Substitutions in an antibody against a DUF4326 domain-containing protein

A surface that mixes hydrophobic and charged groups poses a chemical problem: a binder must cover the oily parts without stripping water from polar groups that it leaves unpaired. Here that surface belongs to a DUF4326 domain-containing protein from Pseudomonadota, and the binder is an antibody Fv. All structures and binding effects are computed, not measured.

Target: MPVRVQLRRSRGWRMPPDTVKVDRSTRWGNPFPAASAAARAEAVARFRAFVAAPGQADLREAIRRELRGRNLACWCPLDGPCHADELLRIANA

Starting antibody: VH: QVQLVQSGAEVKKPGASVKVSCKAFGYTLTNYPIHWVRQAPGQGLEWVGWIIPGFDLTRYAQKFQGRVTMTRDTSISTAYMELSRLRSDDTAVYYCARTSGSFFDLDLDYWGQGTMVTVSS VL: DIQMTQSPSSVSASVGDRVTIACQASQSIYDQLNWYQQRPGKAPQLLIYKASTLQSGVPSRFSGSGSGTDFTLTINSLQPEDFATYYCQQGESEDLTFGGGTKLEIK

HC and LC denote the antibody's heavy and light chains, each numbered sequentially. At the start, the HC loops meet a hydrophobic patch around target P31, F32, F50 and L59, while both chains contact target R27 and approach the helix bearing target R65 and E66. Each mutant is made from, and compared with, the best design so far, called the template.

After HC F103H and HC F104Y, the antibody is predicted to hold the target far more loosely than the template does. In the template's CDR-H3, HC F103 rests against target P31 and F50, while HC F104 nestles among target R27, W28, F47, L59, I63 and L87. The mutant cannot be placed reliably. Both substitutions add polarity to hydrophobic contacts, a plausible cost, but their effects cannot be separated.

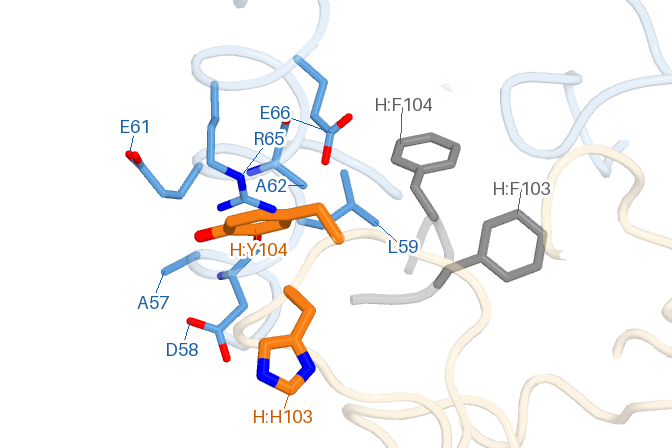
HC F103H and F104Y overlaid on the template's pose near target D58, L59, A62 and R65, with old side chains gray, new ones orange and target residues blue. Only one of the repeated predictions is pictured each time, with dashes for its possible hydrogen bonds; a bond that most other predictions lack is treated as absent in the text.

The mutant with HC T30S and LC G91Q is expected to bind far more loosely than the template. HC T30 only grazes target Q56, as LC G91 does target R27, and the new binding geometry is uncertain. Glutamine may crowd a space that suits glycine, though either substitution could be responsible.

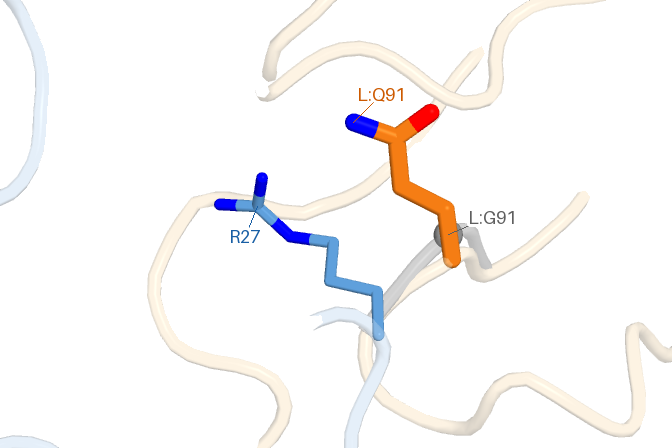
LC G91Q overlaid on the template's pose beside target R27.

According to the prediction, HC D105N makes the antibody worse at holding the target. This CDR-H3 aspartate forms a salt bridge with target R65, although it also lies near the like charge of target E66. Asparagine keeps the size but removes the charge, which suggests that the charge helps on balance. The mutant's own contacts remain unresolved.

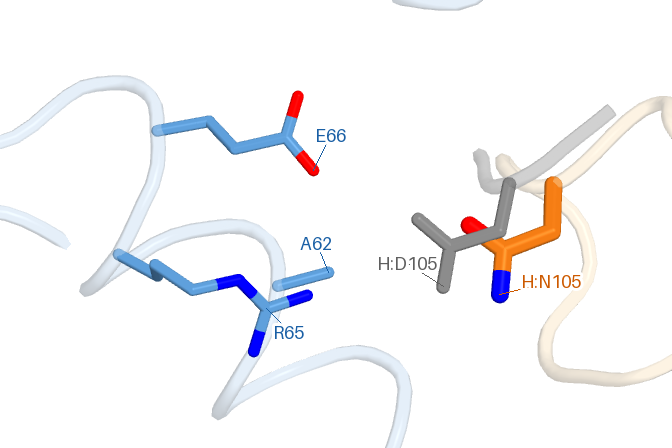
HC D105N beside target A62, R65 and E66.

HC F104Q makes predicted binding far weaker. Glutamine replaces the ring in the pocket lined by target W28, F47, L59, I63 and L87, and no dependable pose results. A flexible amide probably fills this space poorly and gives up water without finding hydrogen-bond partners.

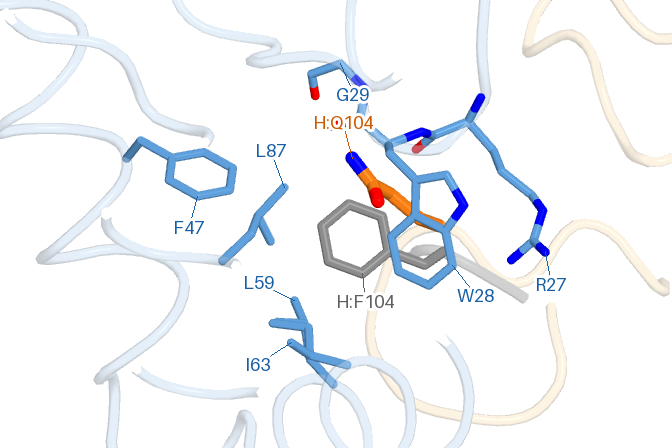
HC F104Q overlaid on the template's pose among target R27, W28, F47, L59, I63 and L87.

In this model, HC N31D with HC L57V appears to leave the antibody better at binding the target. In CDR-H1, aspartate keeps asparagine's packing against target G55 and its backbone hydrogen bond to target Q56. In CDR-H2, the shorter valine still touches target F32 but no longer reaches P31. These contacts do not explain the gain. The double mutant becomes the template.

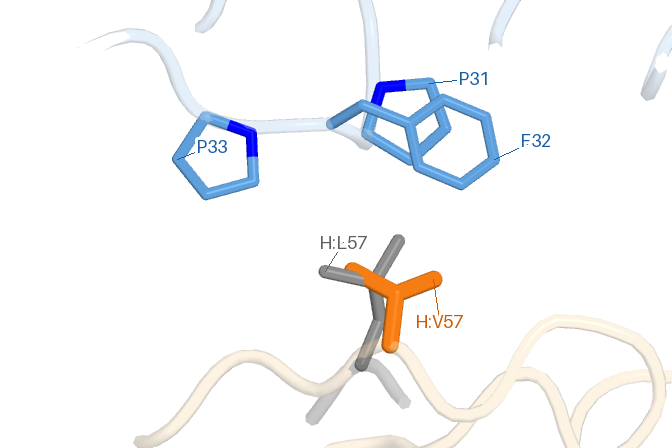
HC L57V beside target P31, F32 and P33.

Predicted binding under HC F104L is greatly impaired. Leucine is hydrophobic, like the phenylalanine it replaces against target W28 and L59, yet the mutant has no clear binding arrangement. Oiliness alone seems insufficient: the pocket probably also needs the volume and flat shape of the ring.

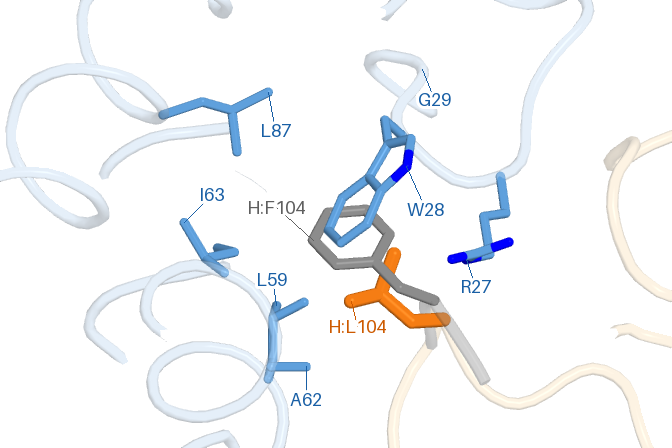
HC F104L among target R27, W28, L59, I63 and L87.

After LC E92W, the modelled antibody holds the target far more loosely than the template does. This CDR-L3 glutamate engages target R27 through a salt bridge and a hydrogen bond between their backbones. Tryptophan removes the charge and adds bulk. Either could hurt, and without a trustworthy pose the cause stays open.

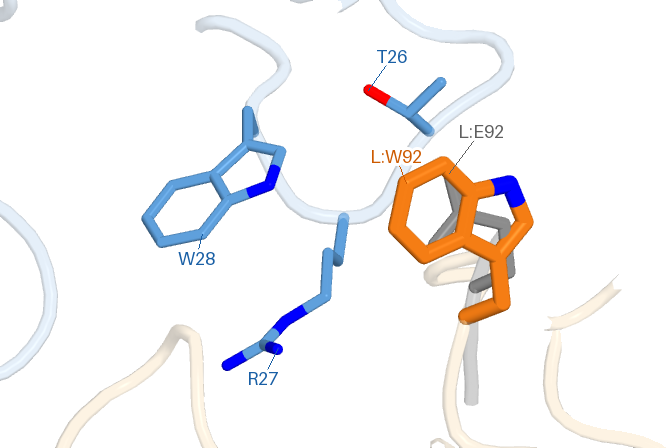
LC E92W beside target T26, R27 and W28.

Combining HC D31E with HC D105A gives a mutant expected to bind far more loosely than the template. HC D31 contacts target G55 and Q56, while HC D105 now sits near target E66 without its earlier salt bridge. The mutant's placement is uncertain. A cost from alanine would fit the HC D105N result, but the longer glutamate may also contribute.

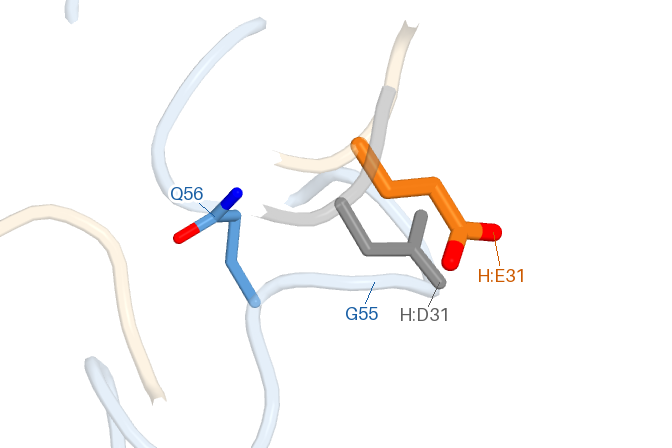
HC D31E beside target G55 and Q56.

According to the prediction, HC D109A makes the antibody better at holding the target. Neither residue at this CDR-H3 position keeps a steady contact with the target, and HC S102 loses its packing against target D58. The contacts therefore offer no explanation, although an indirect effect on loop shape or overall charge is possible. The substitution joins the template.

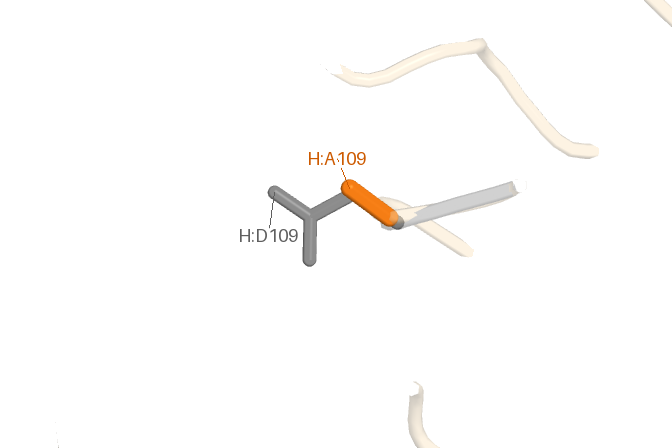
HC D109A, with no target residue close enough to be drawn.

LC K50N makes computed binding much weaker. The CDR-L2 lysine forms a salt bridge with target E66, despite the nearby positive charge of target R65. The shorter, neutral asparagine makes no lasting target contact, and HC L106 also loses its packing against target R27. The damage may thus extend beyond the substituted position.

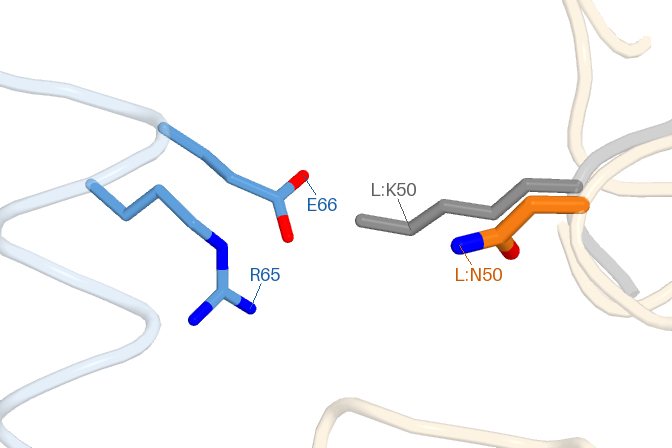
LC K50N near target R65 and E66.

In this model, HC F103W with LC Q32E appears to leave the antibody far worse at binding. In the template, HC F103 lies against target P31 and F50, and LC Q32 in CDR-L1 touches and hydrogen-bonds to target R27. The mutant yields no reliable pose. Tryptophan may be too large, or glutamate may disturb the arrangement around the arginine despite its complementary charge.

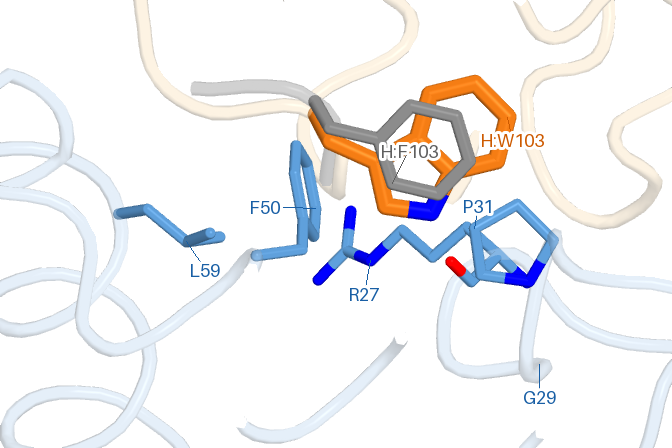
HC F103W among target R27, G29, P31, F50 and L59.

Predicted binding under LC E94Q is greatly improved. The CDR-L3 glutamate merely brushes target T26, R27 and G29, whereas glutamine packs against target R27 and hydrogen-bonds to the backbone of R27 and G29. An amide can donate hydrogen bonds to backbone carbonyls, which a carboxylate cannot, and this probably accounts for the gain. This mutant becomes the template.

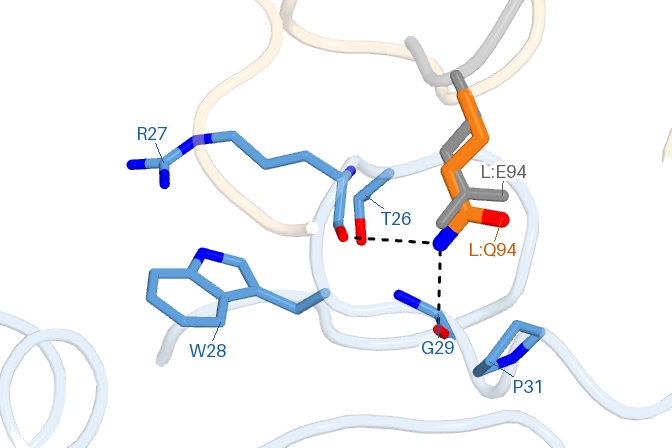
LC E94Q beside target T26, R27, W28, G29 and P31.

After HC D31N, which restores the starting residue, the antibody is predicted to hold the target about as tightly as the template does. Packing against target G55 and the backbone hydrogen bond to target Q56 both persist. Charge seems to matter little here, hinting that HC L57V supplied the earlier paired gain. The template keeps aspartate.

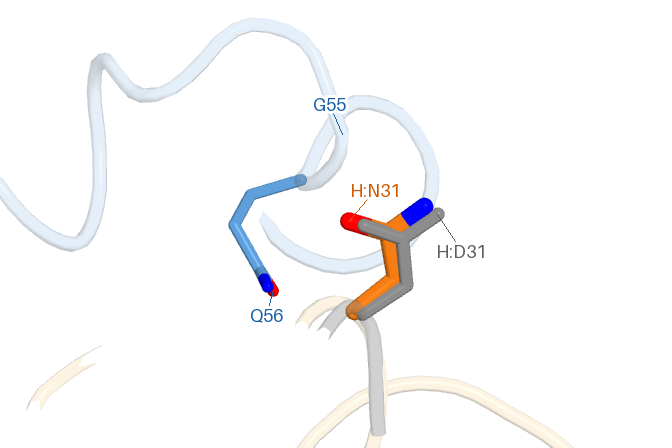
HC D31N beside target G55 and Q56.

The HC S102M mutant is expected to bind more loosely than the template. This CDR-H3 serine touches target L59, and methionine reaches target D58 as well. Elsewhere, LC Q94 gains a hydrogen bond to the backbone of target T26, but HC D31 loses its packing against target G55. The larger side chain may nudge the loops out of their preferred fit, so added contacts need not help.

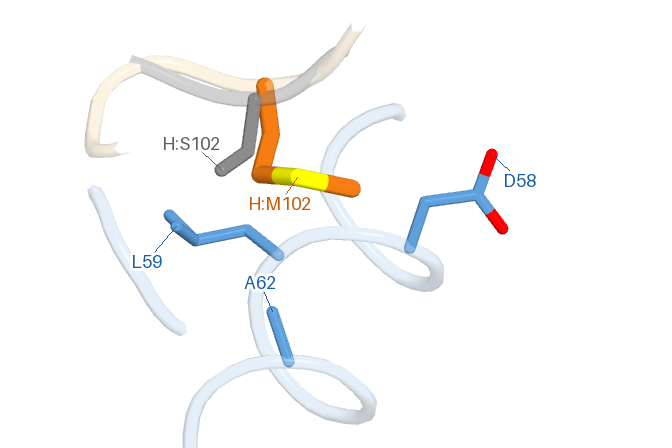
HC S102M beside target D58, L59 and A62.

According to the prediction, HC T30R makes the antibody about as good as the template at holding the target. Threonine skims target Q56, and arginine finds no steady partner, as might be expected at a tolerant edge. The salt bridge between LC K50 and target E66 also disappears, so its loss alone may not explain the LC K50N result. The template is unchanged.

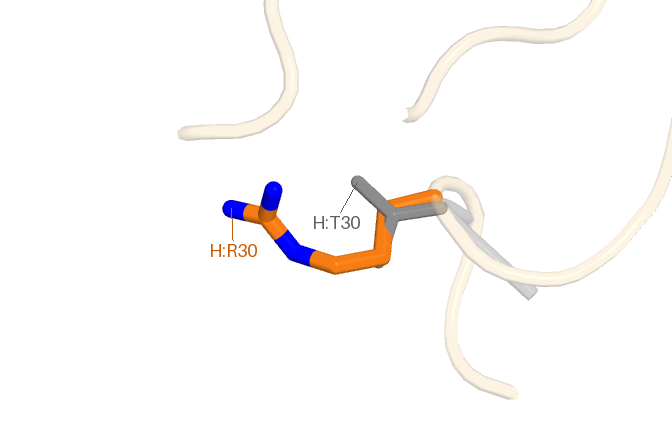
HC T30R, with no target residue near enough to be shown.

Together, HC F104D and LC S93L make predicted binding far weaker. The antibody shifts: instead of occupying phenylalanine's pocket, aspartate touches target A34, hydrogen-bonds to its backbone and forms a salt bridge with target R40. Leucine loses serine's faint contact with target S25, T26 and R27. HC D31 also parts from target G55, and HC F55 from target R46 and A49. The cost of burying a charge is a likely cause, though LC S93L is never tested alone.

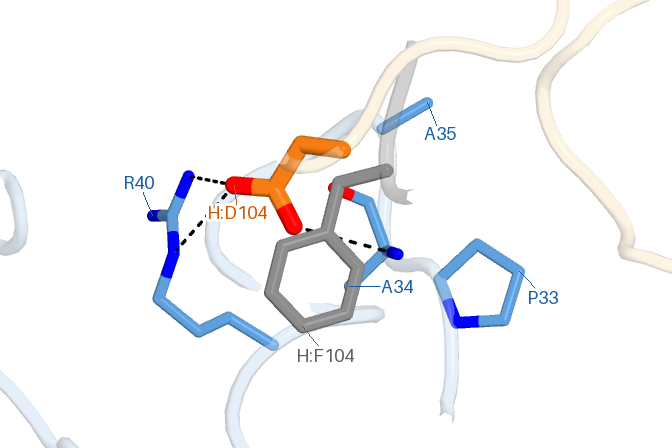
HC F104D near target P33, A34, A35 and R40, with the template antibody overlaid on the new pose.

The best design overall carries HC N31D, HC L57V, HC D109A and LC E94Q. It is predicted to bind far better than the starting antibody, and its interface is modelled with confidence.

Final antibody: VH: QVQLVQSGAEVKKPGASVKVSCKAFGYTLTDYPIHWVRQAPGQGLEWVGWIIPGFDVTRYAQKFQGRVTMTRDTSISTAYMELSRLRSDDTAVYYCARTSGSFFDLDLAYWGQGTMVTVSS VL: DIQMTQSPSSVSASVGDRVTIACQASQSIYDQLNWYQQRPGKAPQLLIYKASTLQSGVPSRFSGSGSGTDFTLTINSLQPEDFATYYCQQGESQDLTFGGGTKLEIK

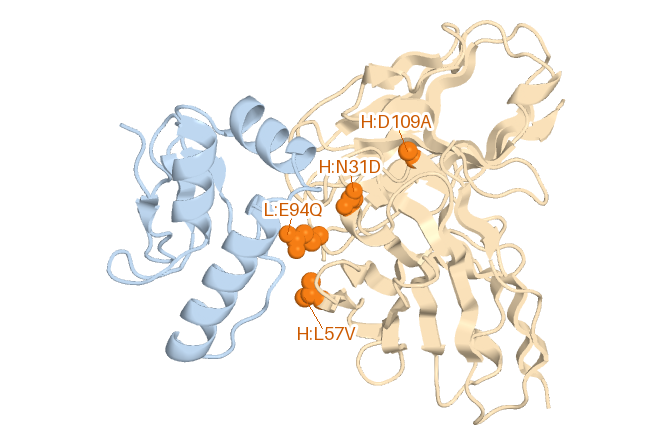
The whole final complex, with the target pale blue, the antibody pale orange and side chains that differ from the start as orange spheres.

The predictions favor a closely fitted hydrophobic center. Phenylalanine at HC 104 fills the pocket formed by target W28, F47, L59, I63 and L87, and every mutant that replaces it fares far worse. Beside it, HC W50, I52, F55, V57 and F103 cover the patch around target P31, F32 and F50. Phenylalanine also looks safest at HC 103, although its replacements appear only in double mutants.

Around target R27, the predictions favor well-matched polar groups: glutamine at LC 94 for the target backbone, glutamine retained at LC 32, and glutamate at LC 92, whose final contact is a backbone hydrogen bond. Near target R65 and E66, they favor keeping LC K50 and HC D105. They prefer a small serine at HC 102 and alanine over aspartate at HC 109, while HC 30 tolerates arginine and HC 31 accepts aspartate or asparagine. The changes to avoid are smaller or more polar side chains in the pocket, added bulk at HC 102, and replacement of the charged residues at LC 50, LC 92 and HC 105.